# Mutating a nanobody against translation initiation factor 5A

The surface covered by this nanobody was a patch of β-strands and adjoining loops on translation initiation factor 5A from Candidatus Altarchaeales. It offered hydrophobic side chains, backbone groups available for hydrogen bonding, and charges of both signs. All structures described here were predicted, and every outcome was inferred from them rather than measured.

Target sequence: MGSEIDYEEARNLKINRYVLIDDEACKVIAIDHSKPGKHGEAKYRVEGIGIFDDRRRSFIVPASHKVEVPIVDKNTAQVLNATKDTLQLMDMKTFEVFEIPKPTDIDVQSNTEVSYISAVGKRKIVPKQ

Starting nanobody: QVQLQESGGGLVQPGGSLRLSCAASGRISSNSALGWFRQAPGKGREFVASIYWNSDSTDYTDSVKGRFTISRDNAKNTMYLQMNNLKPEDTATYYCARIRPVTFIPSVANADHWGQGTQVTVSS

The predicted pose of the binder on its target:
Amino acid sequence: MGSEIDYEEARNLKINRYVLIDDEACKVIAIDHSKPGKHGEAKYRVEGIGIFDDRRRSFIVPASHKVEVPIVDKNTAQVLNATKDTLQLMDMKTFEVFEIPKPTDIDVQSNTEVSYISAVGKRKIVPKQ
Amino acid sequence: QVQLQESGGGLVQPGGSLRLSCAASGRISSNSALGWFRQAPGKGREFVASIYWNSDSTDYTDSVKGRFTISRDNAKNTMYLQMNNLKPEDTATYYCARIRPVTFIPSVANADHWGQGTQVTVSS
């Protein structure tokens, strides 16, 4: 269920990859590093946008720091039911049934297949590619 | 949510040593740090030392470099501060906290989940 965490050295992060910032899964949008201060290793400033809440976050860590990287899975689900505020979905691979809030930015119809992402125990419908 | 509890404070003579512990209950993210702050009577809290939770990277305030050593034991979810060659000016309440690493220099403004504090008194 997309709750797995991997690790990567900060110097190896790249734009469009994922990182945890303040325990939220974020897509990296900027990476800057500074010259070393007089007492330490160069530090990387990493800026990301939360993939579930669209909030901008950043953190600063040494280049060799192992940052937490969420495992982001993309899967397919069938829409079983839609109420006023929620969708009931079934994953097409595992047959797990779950509910999410009805999205406002994607047209979703019952008995159709949708793509969704999962990470850190959260799920979100995404457009098909 | 993490909760932090300090221990190991006491009364020592100048030149003496103490080891503080900060036990954490709950998860500490590898992308955060833990740190020690201290507050002398009539003064604000000030940064002492910090350690990133999944690396050996440390920071110290200048007045304690060479005398204090911060360390961690992730299996016990505990951070330590070894304080050697203690001086009267080290007298303070010592607090541990989680540090959100959003600035190059750790500060009180970026610290949270404060412990209750442990008293260190250095006097003849």

Residues are numbered sequentially along each chain. All three binding loops (CDRs) of the nanobody reached the target. In CDR1, Arg27 formed salt bridges with target Asp23 and Glu68. In CDR2, Tyr52 hydrogen-bonded to the backbone of target Ile60, and Asp59 paired with target Lys43. In CDR3, Pro101 shared a backbone hydrogen bond with target Ile60. Each mutant was made from, and compared with, the running best, initially this starting design.

## N31K and F104Y

With N31K in CDR1 and F104Y in CDR3, the modelled interface deteriorated sharply. Binder Asn31 had hydrogen-bonded to the backbone of target Leu20 and Glu68, while binder Phe104 had rested against target Lys43 and Ile60. The mutant could not be placed reliably. A long, charged lysine may have been a poor substitute for the compact amide, but either mutation could have been responsible, and neither was kept.

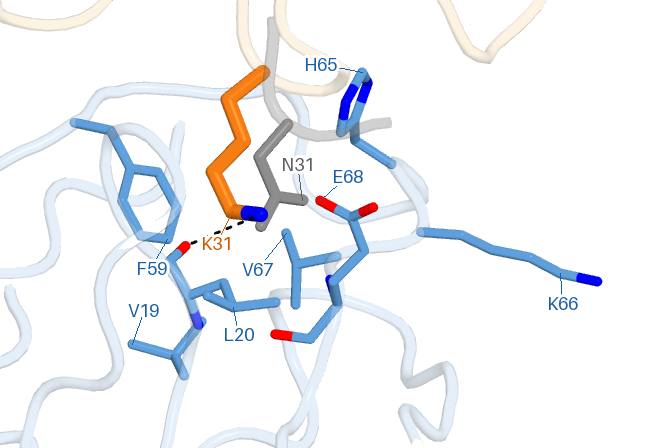
N31K near target Leu20, Phe59 and Glu68, with the old side chain in gray, the new one in orange and target residues in blue. These views use one predicted model apiece and draw its polar contacts as dashes; some don't hold up in repeat predictions, and the text doesn't count them.

## S30Y

The CDR1 mutation S30Y was predicted to boost binding. Serine had touched only target Glu68, whereas tyrosine spread across target Tyr7, His65, Lys66, Val67 and Glu68 and hydrogen-bonded to the Lys66 backbone. The broad ring probably covered surface that serine could not reach. Nearby, binder Asn31 gained a hydrogen bond to target His65, although binder Arg27 lost its salt bridge to target Glu68. This mutant became the running best.

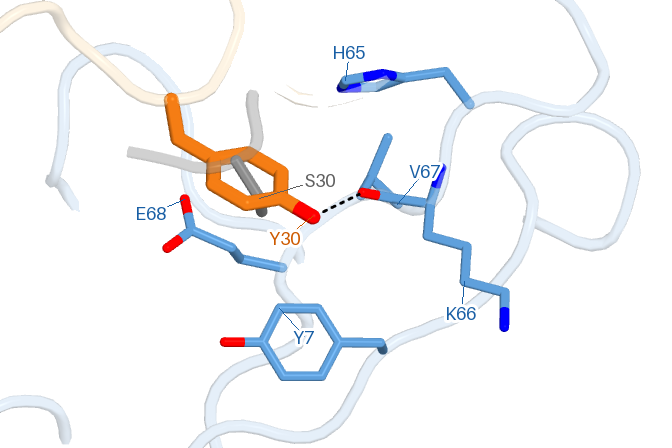
S30Y with target Tyr7, His65, Lys66, Val67 and Glu68.

## F104Y

Added alone to the running best, F104Y was predicted to diminish binding greatly. The phenylalanine had lain against target Ser34, Lys43, Arg45 and Ile60, and no dependable complex emerged with tyrosine. A hydroxyl can be costly to bury without a partner, which may have mattered in this particular background. Binder Phe104 was retained.

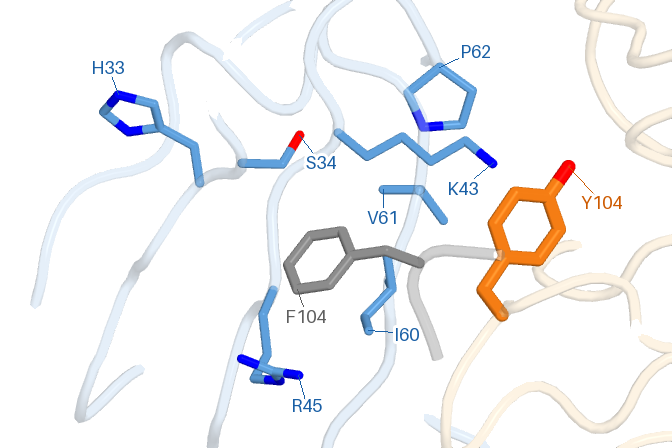
F104Y laid onto the earlier design's pose, beside target Ser34, Lys43, Arg45 and Ile60.

## S57Y and V102I

When S57Y in CDR2 was combined with V102I in CDR3, the modelled interface improved. Binder Ser57 had contacted only target Pro62; tyrosine kept that contact and extended to target Glu41 and Lys43. An aromatic ring suits both proline and the aliphatic stems of charged side chains. Binder residue 102 remained peripheral, grazing target Ile60 and now Ser58. The contacts pointed toward the tyrosine, but the effects were not separated. Both mutations were carried forward.

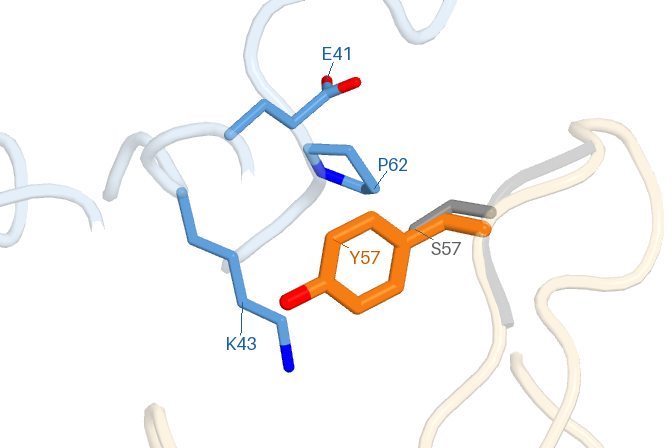
S57Y with target Glu41, Lys43 and Pro62.

## Y30N and Y57A

Together, Y30N and Y57A made the modelled interface deteriorate severely. They removed the CDR1 ring that covered target Tyr7 and His65 through Glu68, along with the CDR2 ring beside target Pro62. The smaller replacements presumably could not fill those spaces, and the nanobody's position became uncertain. Both tyrosines stayed in the running best.

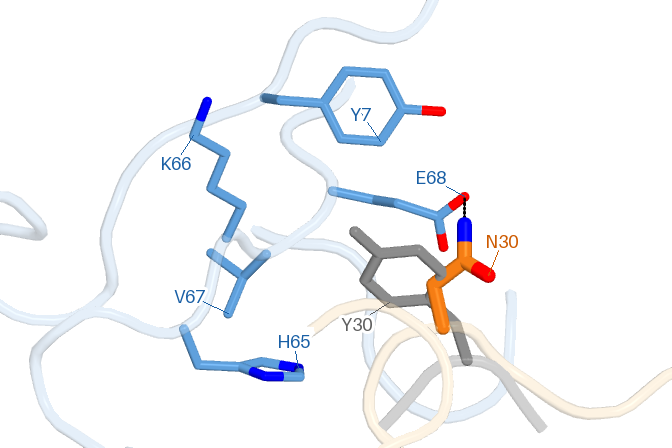
Y30N beside target Tyr7 and His65 through Glu68.

## I102T and F104Y

The CDR3 pair I102T and F104Y was predicted to boost binding. Binder Thr102 only brushed target Ile60. Binder Tyr104 preserved the packing against target Ser34, Lys43 and Ile60 and the backbone hydrogen bond to Lys43, but gave up target Arg45. Binder Tyr52 also gained contact with target Lys43.

These small shifts did not explain the gain. F104Y had fared badly in binders carrying Ser57 and Val102, so its effect may have depended on having Tyr57, Thr102 or both. The double mutant became the running best.

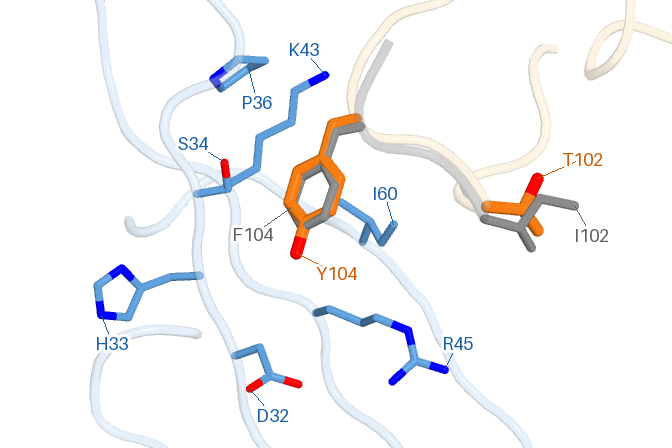
F104Y and I102T with target Ser34, Lys43, Arg45 and Ile60.

## Y30D

Y30D was predicted to diminish binding drastically and was discarded. No trustworthy arrangement was found once the tyrosine's packing and its hydrogen bond to the target Lys66 backbone were removed. Aspartate would also bring negative charge near target Glu68, so repulsion may have compounded the loss of the ring.

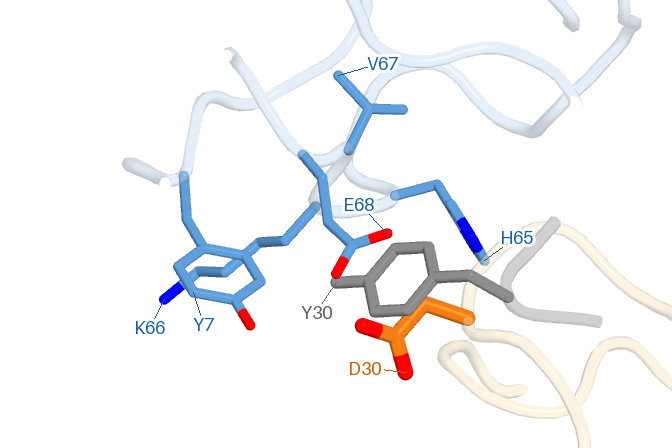
Y30D near target Tyr7, Lys66 and Glu68.

## N31T and T102I

In the mutant carrying N31T and T102I, the modelled interface deteriorated greatly. Binder Asn31 had touched target Phe59 and Val61 and hydrogen-bonded to target His65, whereas threonine kept only Phe59. The neighbouring binder Tyr30 lost both its packing and its hydrogen bond at target Lys66. Binder Ile102 made only glancing contacts, so the visible losses lay in CDR1. Neither mutation was adopted.

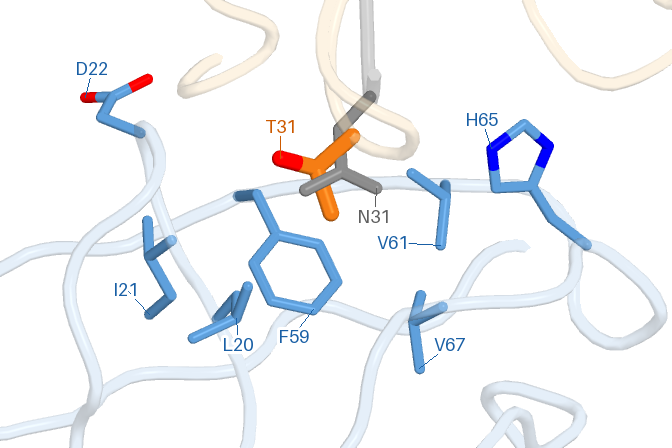
N31T among target Phe59, Val61 and His65.

## Y52W and T102G

Combining Y52W with T102G was predicted to diminish binding severely. Binder Tyr52 had fitted against target Lys43, Val61 and Pro62 while bonding to the Ile60 backbone. Tryptophan is bulkier and lacks the hydroxyl, and glycine may have loosened CDR3. Without a credible model of the complex, these explanations could not be told apart. The mutant was dropped.

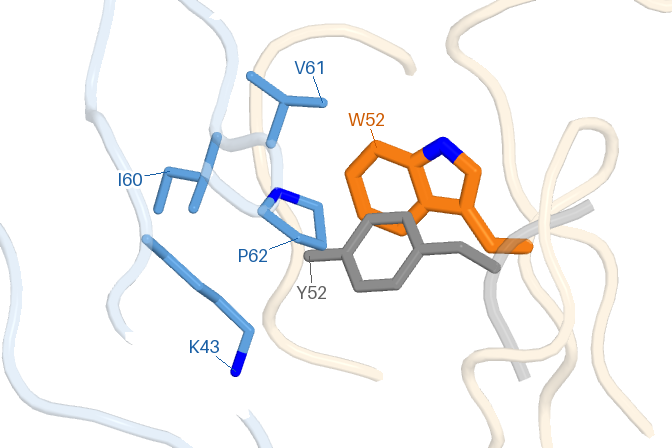
Y52W with target Lys43, Ile60, Val61 and Pro62.

## N54K

After the CDR2 mutation N54K, the modelled interface deteriorated sharply. The asparagine had scarcely reached target His65, and lysine found no lasting partner. Elsewhere, binder Tyr30 lost its packing against target His65, and binder Asp59 lost its salt bridge to target Lys43. The direct contacts explained little, suggesting that the added length or charge acted indirectly. Binder Asn54 was kept.

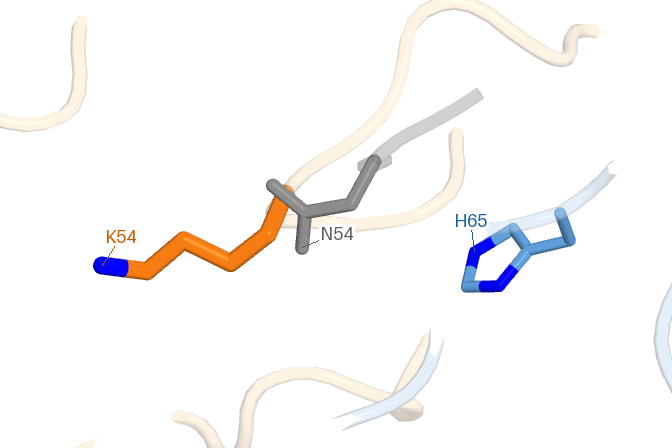
N54K and target His65.

## N54K and T102I

Pairing N54K with T102I was predicted to diminish binding strongly. The original residues had only skimmed target His65 and Ile60, respectively, yet the mutant had no well-defined placement. Since N54K had been harmful alone, the result said little about isoleucine beyond its failure to compensate. The running best was unchanged.

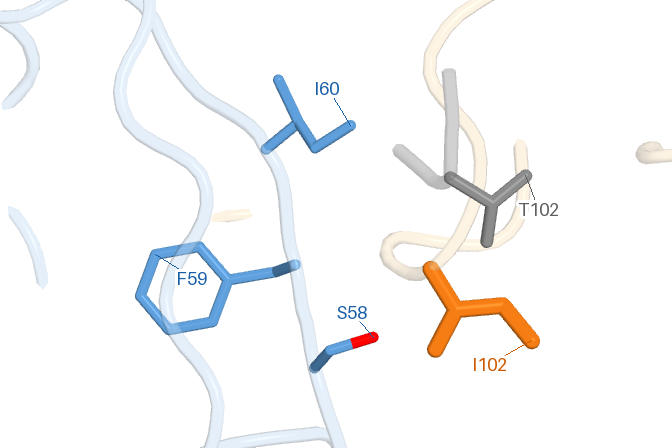
T102I beside target Ser58, Phe59 and Ile60.

## N31T and N54K

With N31T and N54K together, the modelled interface deteriorated steeply. Binder Thr31 retained target Phe59 but lost Val61 and the hydrogen bond to His65, while binder Lys54 hardly met that histidine. Binder Tyr30 again lost its bond to the target Lys66 backbone. The return of the salt bridge between binder Arg27 and target Glu68 was evidently insufficient, and the pair was rejected.

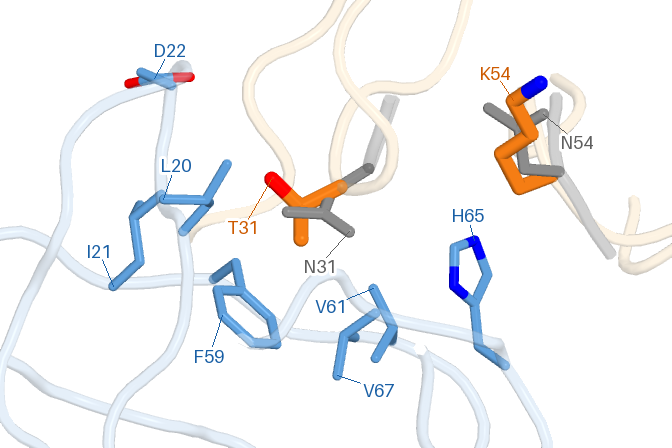
N31T and N54K with target Phe59, Val61 and His65.

## Y52E and S55D

The CDR2 mutations Y52E and S55D were predicted to diminish binding greatly. Binder Tyr52 had covered target Lys43, Val61 and Pro62, and binder Ser55 had leaned on target His65. The mutant settled into no convincing orientation. Two carboxylates would probably be costly to strip of water against this partly hydrophobic surface, although their separate effects were unknown. Neither was carried forward.

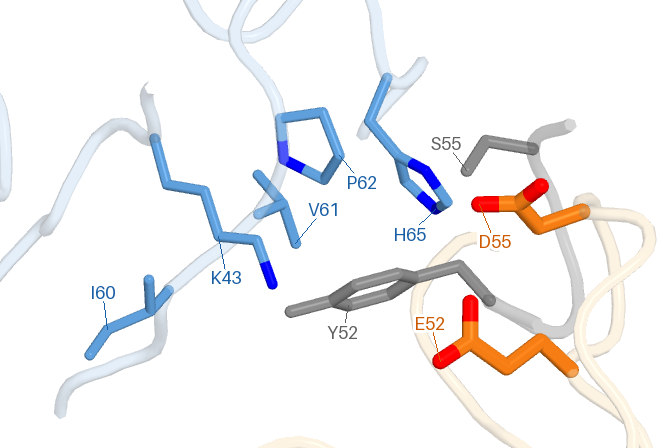
Y52E and S55D with target Lys43, Val61, Pro62 and His65.

## N31T

On its own, N31T made the modelled interface deteriorate severely. Threonine still touched target Phe59 and found a hydrogen bond to the backbone of target Asp22, but it lost the asparagine's contacts with target Val61 and His65. As in the other N31T mutants, binder Tyr30 no longer bonded to the target Lys66 backbone. Threonine branches close to the main chain and has a shorter polar reach, which probably changed how CDR1 sat. Binder Asn31 remained.

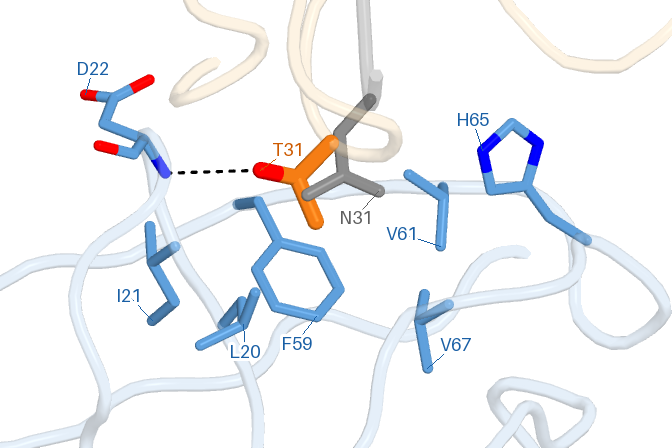
N31T near target Asp22, Phe59, Val61 and His65.

## Y57I and T102V

Introducing Y57I with T102V was predicted to diminish binding sharply, and the complex could not be modelled with confidence. Isoleucine is hydrophobic but lacks the flat face that binder Tyr57 had laid against target Glu41, Lys43 and Pro62. Valine removed the hydroxyl of binder Thr102, which had only grazed target Ile60, and restored the Val102 and Tyr104 pairing that had fared badly before. Either change may have mattered, and both were discarded.

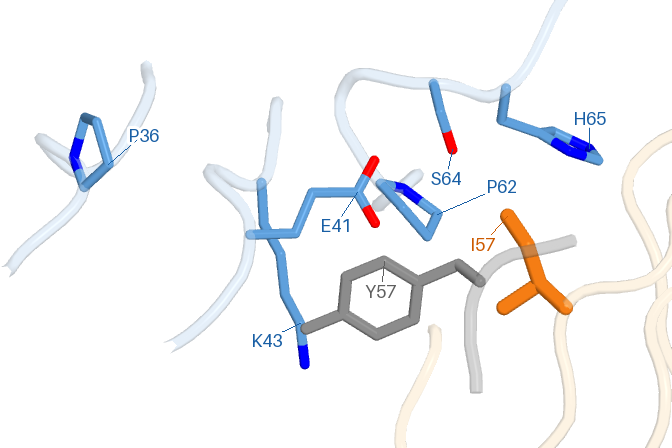
Y57I beside target Glu41, Lys43 and Pro62.

## Y52L and T102M

With Y52L and T102M, the modelled interface deteriorated drastically. A leucine side chain could not reproduce the hydrogen bond from binder Tyr52 to the target Ile60 backbone, and methionine put a longer, nonpolar chain at the edge of the interface. No reliable structure was available to show which mattered more. The running best stood.

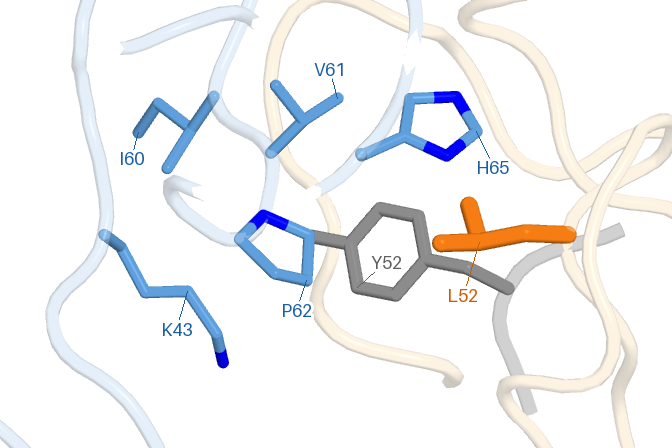
Y52L with target Lys43, Ile60, Val61 and Pro62.

## P101G and Y104M

In CDR3, P101G and Y104M together were predicted to diminish binding severely. Binder Pro101 had rested on target Phe59 and bonded backbone to backbone with Ile60, while binder Tyr104 had covered target Ser34, Lys43 and Ile60. Exchanging two rigid rings for flexible residues may have cost the loop both shape and packing. The mutant's placement was unresolved, and it was set aside.

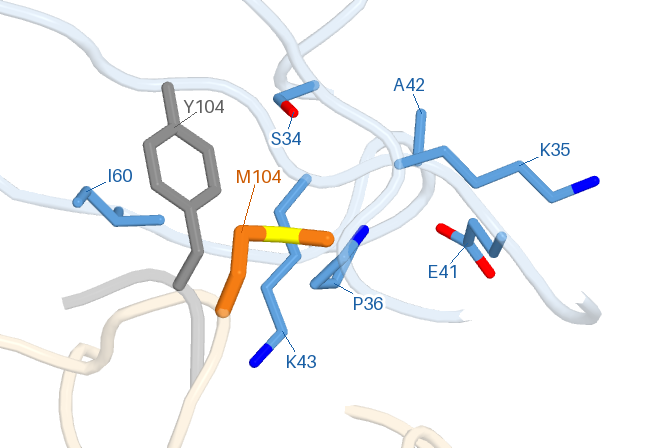
Y104M laid onto the earlier design's pose, near target Ser34, Lys43 and Ile60.

## Y30G and Y57W

When Y30G accompanied Y57W, the modelled interface deteriorated greatly. Binder Gly30 made backbone hydrogen bonds to target His65 and Glu68 but supplied none of the tyrosine's packing. Binder Trp57 kept target Glu41, Lys43 and Pro62 and added Gly40. The nanobody shifted, separating binder Tyr52 from target Lys43 and binder Pro101 from target Phe59. Loss of the CDR1 ring seemed the likelier cause, though tryptophan was not tested alone. Neither mutation was kept.

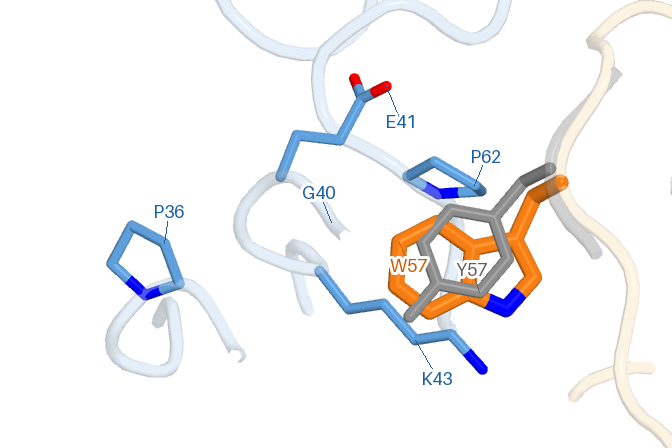
Y57W with target Gly40, Glu41, Lys43 and Pro62.

## What this target wanted from a binder

The overall best design carried S30Y, S57Y, V102T and F104Y. Its interface was modelled confidently and had improved greatly over that of the starting nanobody.

Final nanobody: QVQLQESGGGLVQPGGSLRLSCAASGRISYNSALGWFRQAPGKGREFVASIYWNSDYTDYTDSVKGRFTISRDNAKNTMYLQMNNLKPEDTATYYCARIRPTTYIPSVANADHWGQGTQVTVSS

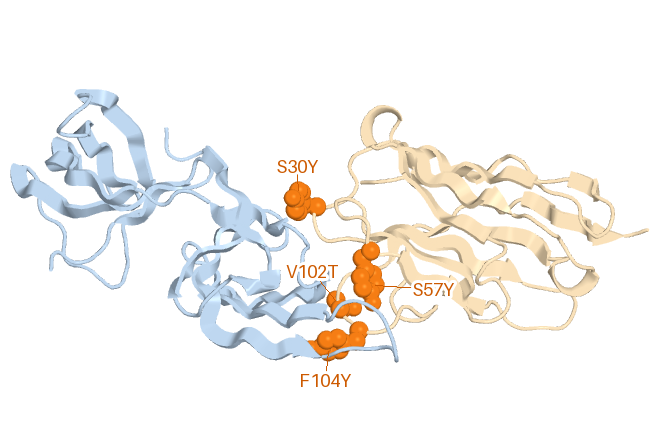
The whole final complex, with the target in pale blue, the binder in pale orange and side chains that differ from the start as orange spheres.

The predictions favored aromatic rings laid across the target's strands, secured by hydrogen bonds to its backbone. In CDR1, this meant tyrosine at binder position 30, covering target Tyr7 and His65 through Glu68, and asparagine at 31, reaching target Phe59, Val61 and His65. Single mutations supported both choices. In CDR2, tyrosines at 52 and 57 were favored around target Lys43 and Pro62, although that evidence came from double mutants. In CDR3, the best model retained proline at 101 and an aromatic ring at 104, both beside target Ile60; tyrosine at 104 was favored only alongside binder Tyr57 and Thr102. Binder Arg27 and Asp59 supplied salt bridges to target Asp23 and Lys43 but were never varied.

The predictions argued against small or acidic residues at binder position 30, threonine at 31 and lysine at 54, even though position 54 hardly met the target. Less directly, they discouraged replacing binder Tyr52, adding acids at 52 and 55, or giving up the rings at 57, 101 and 104.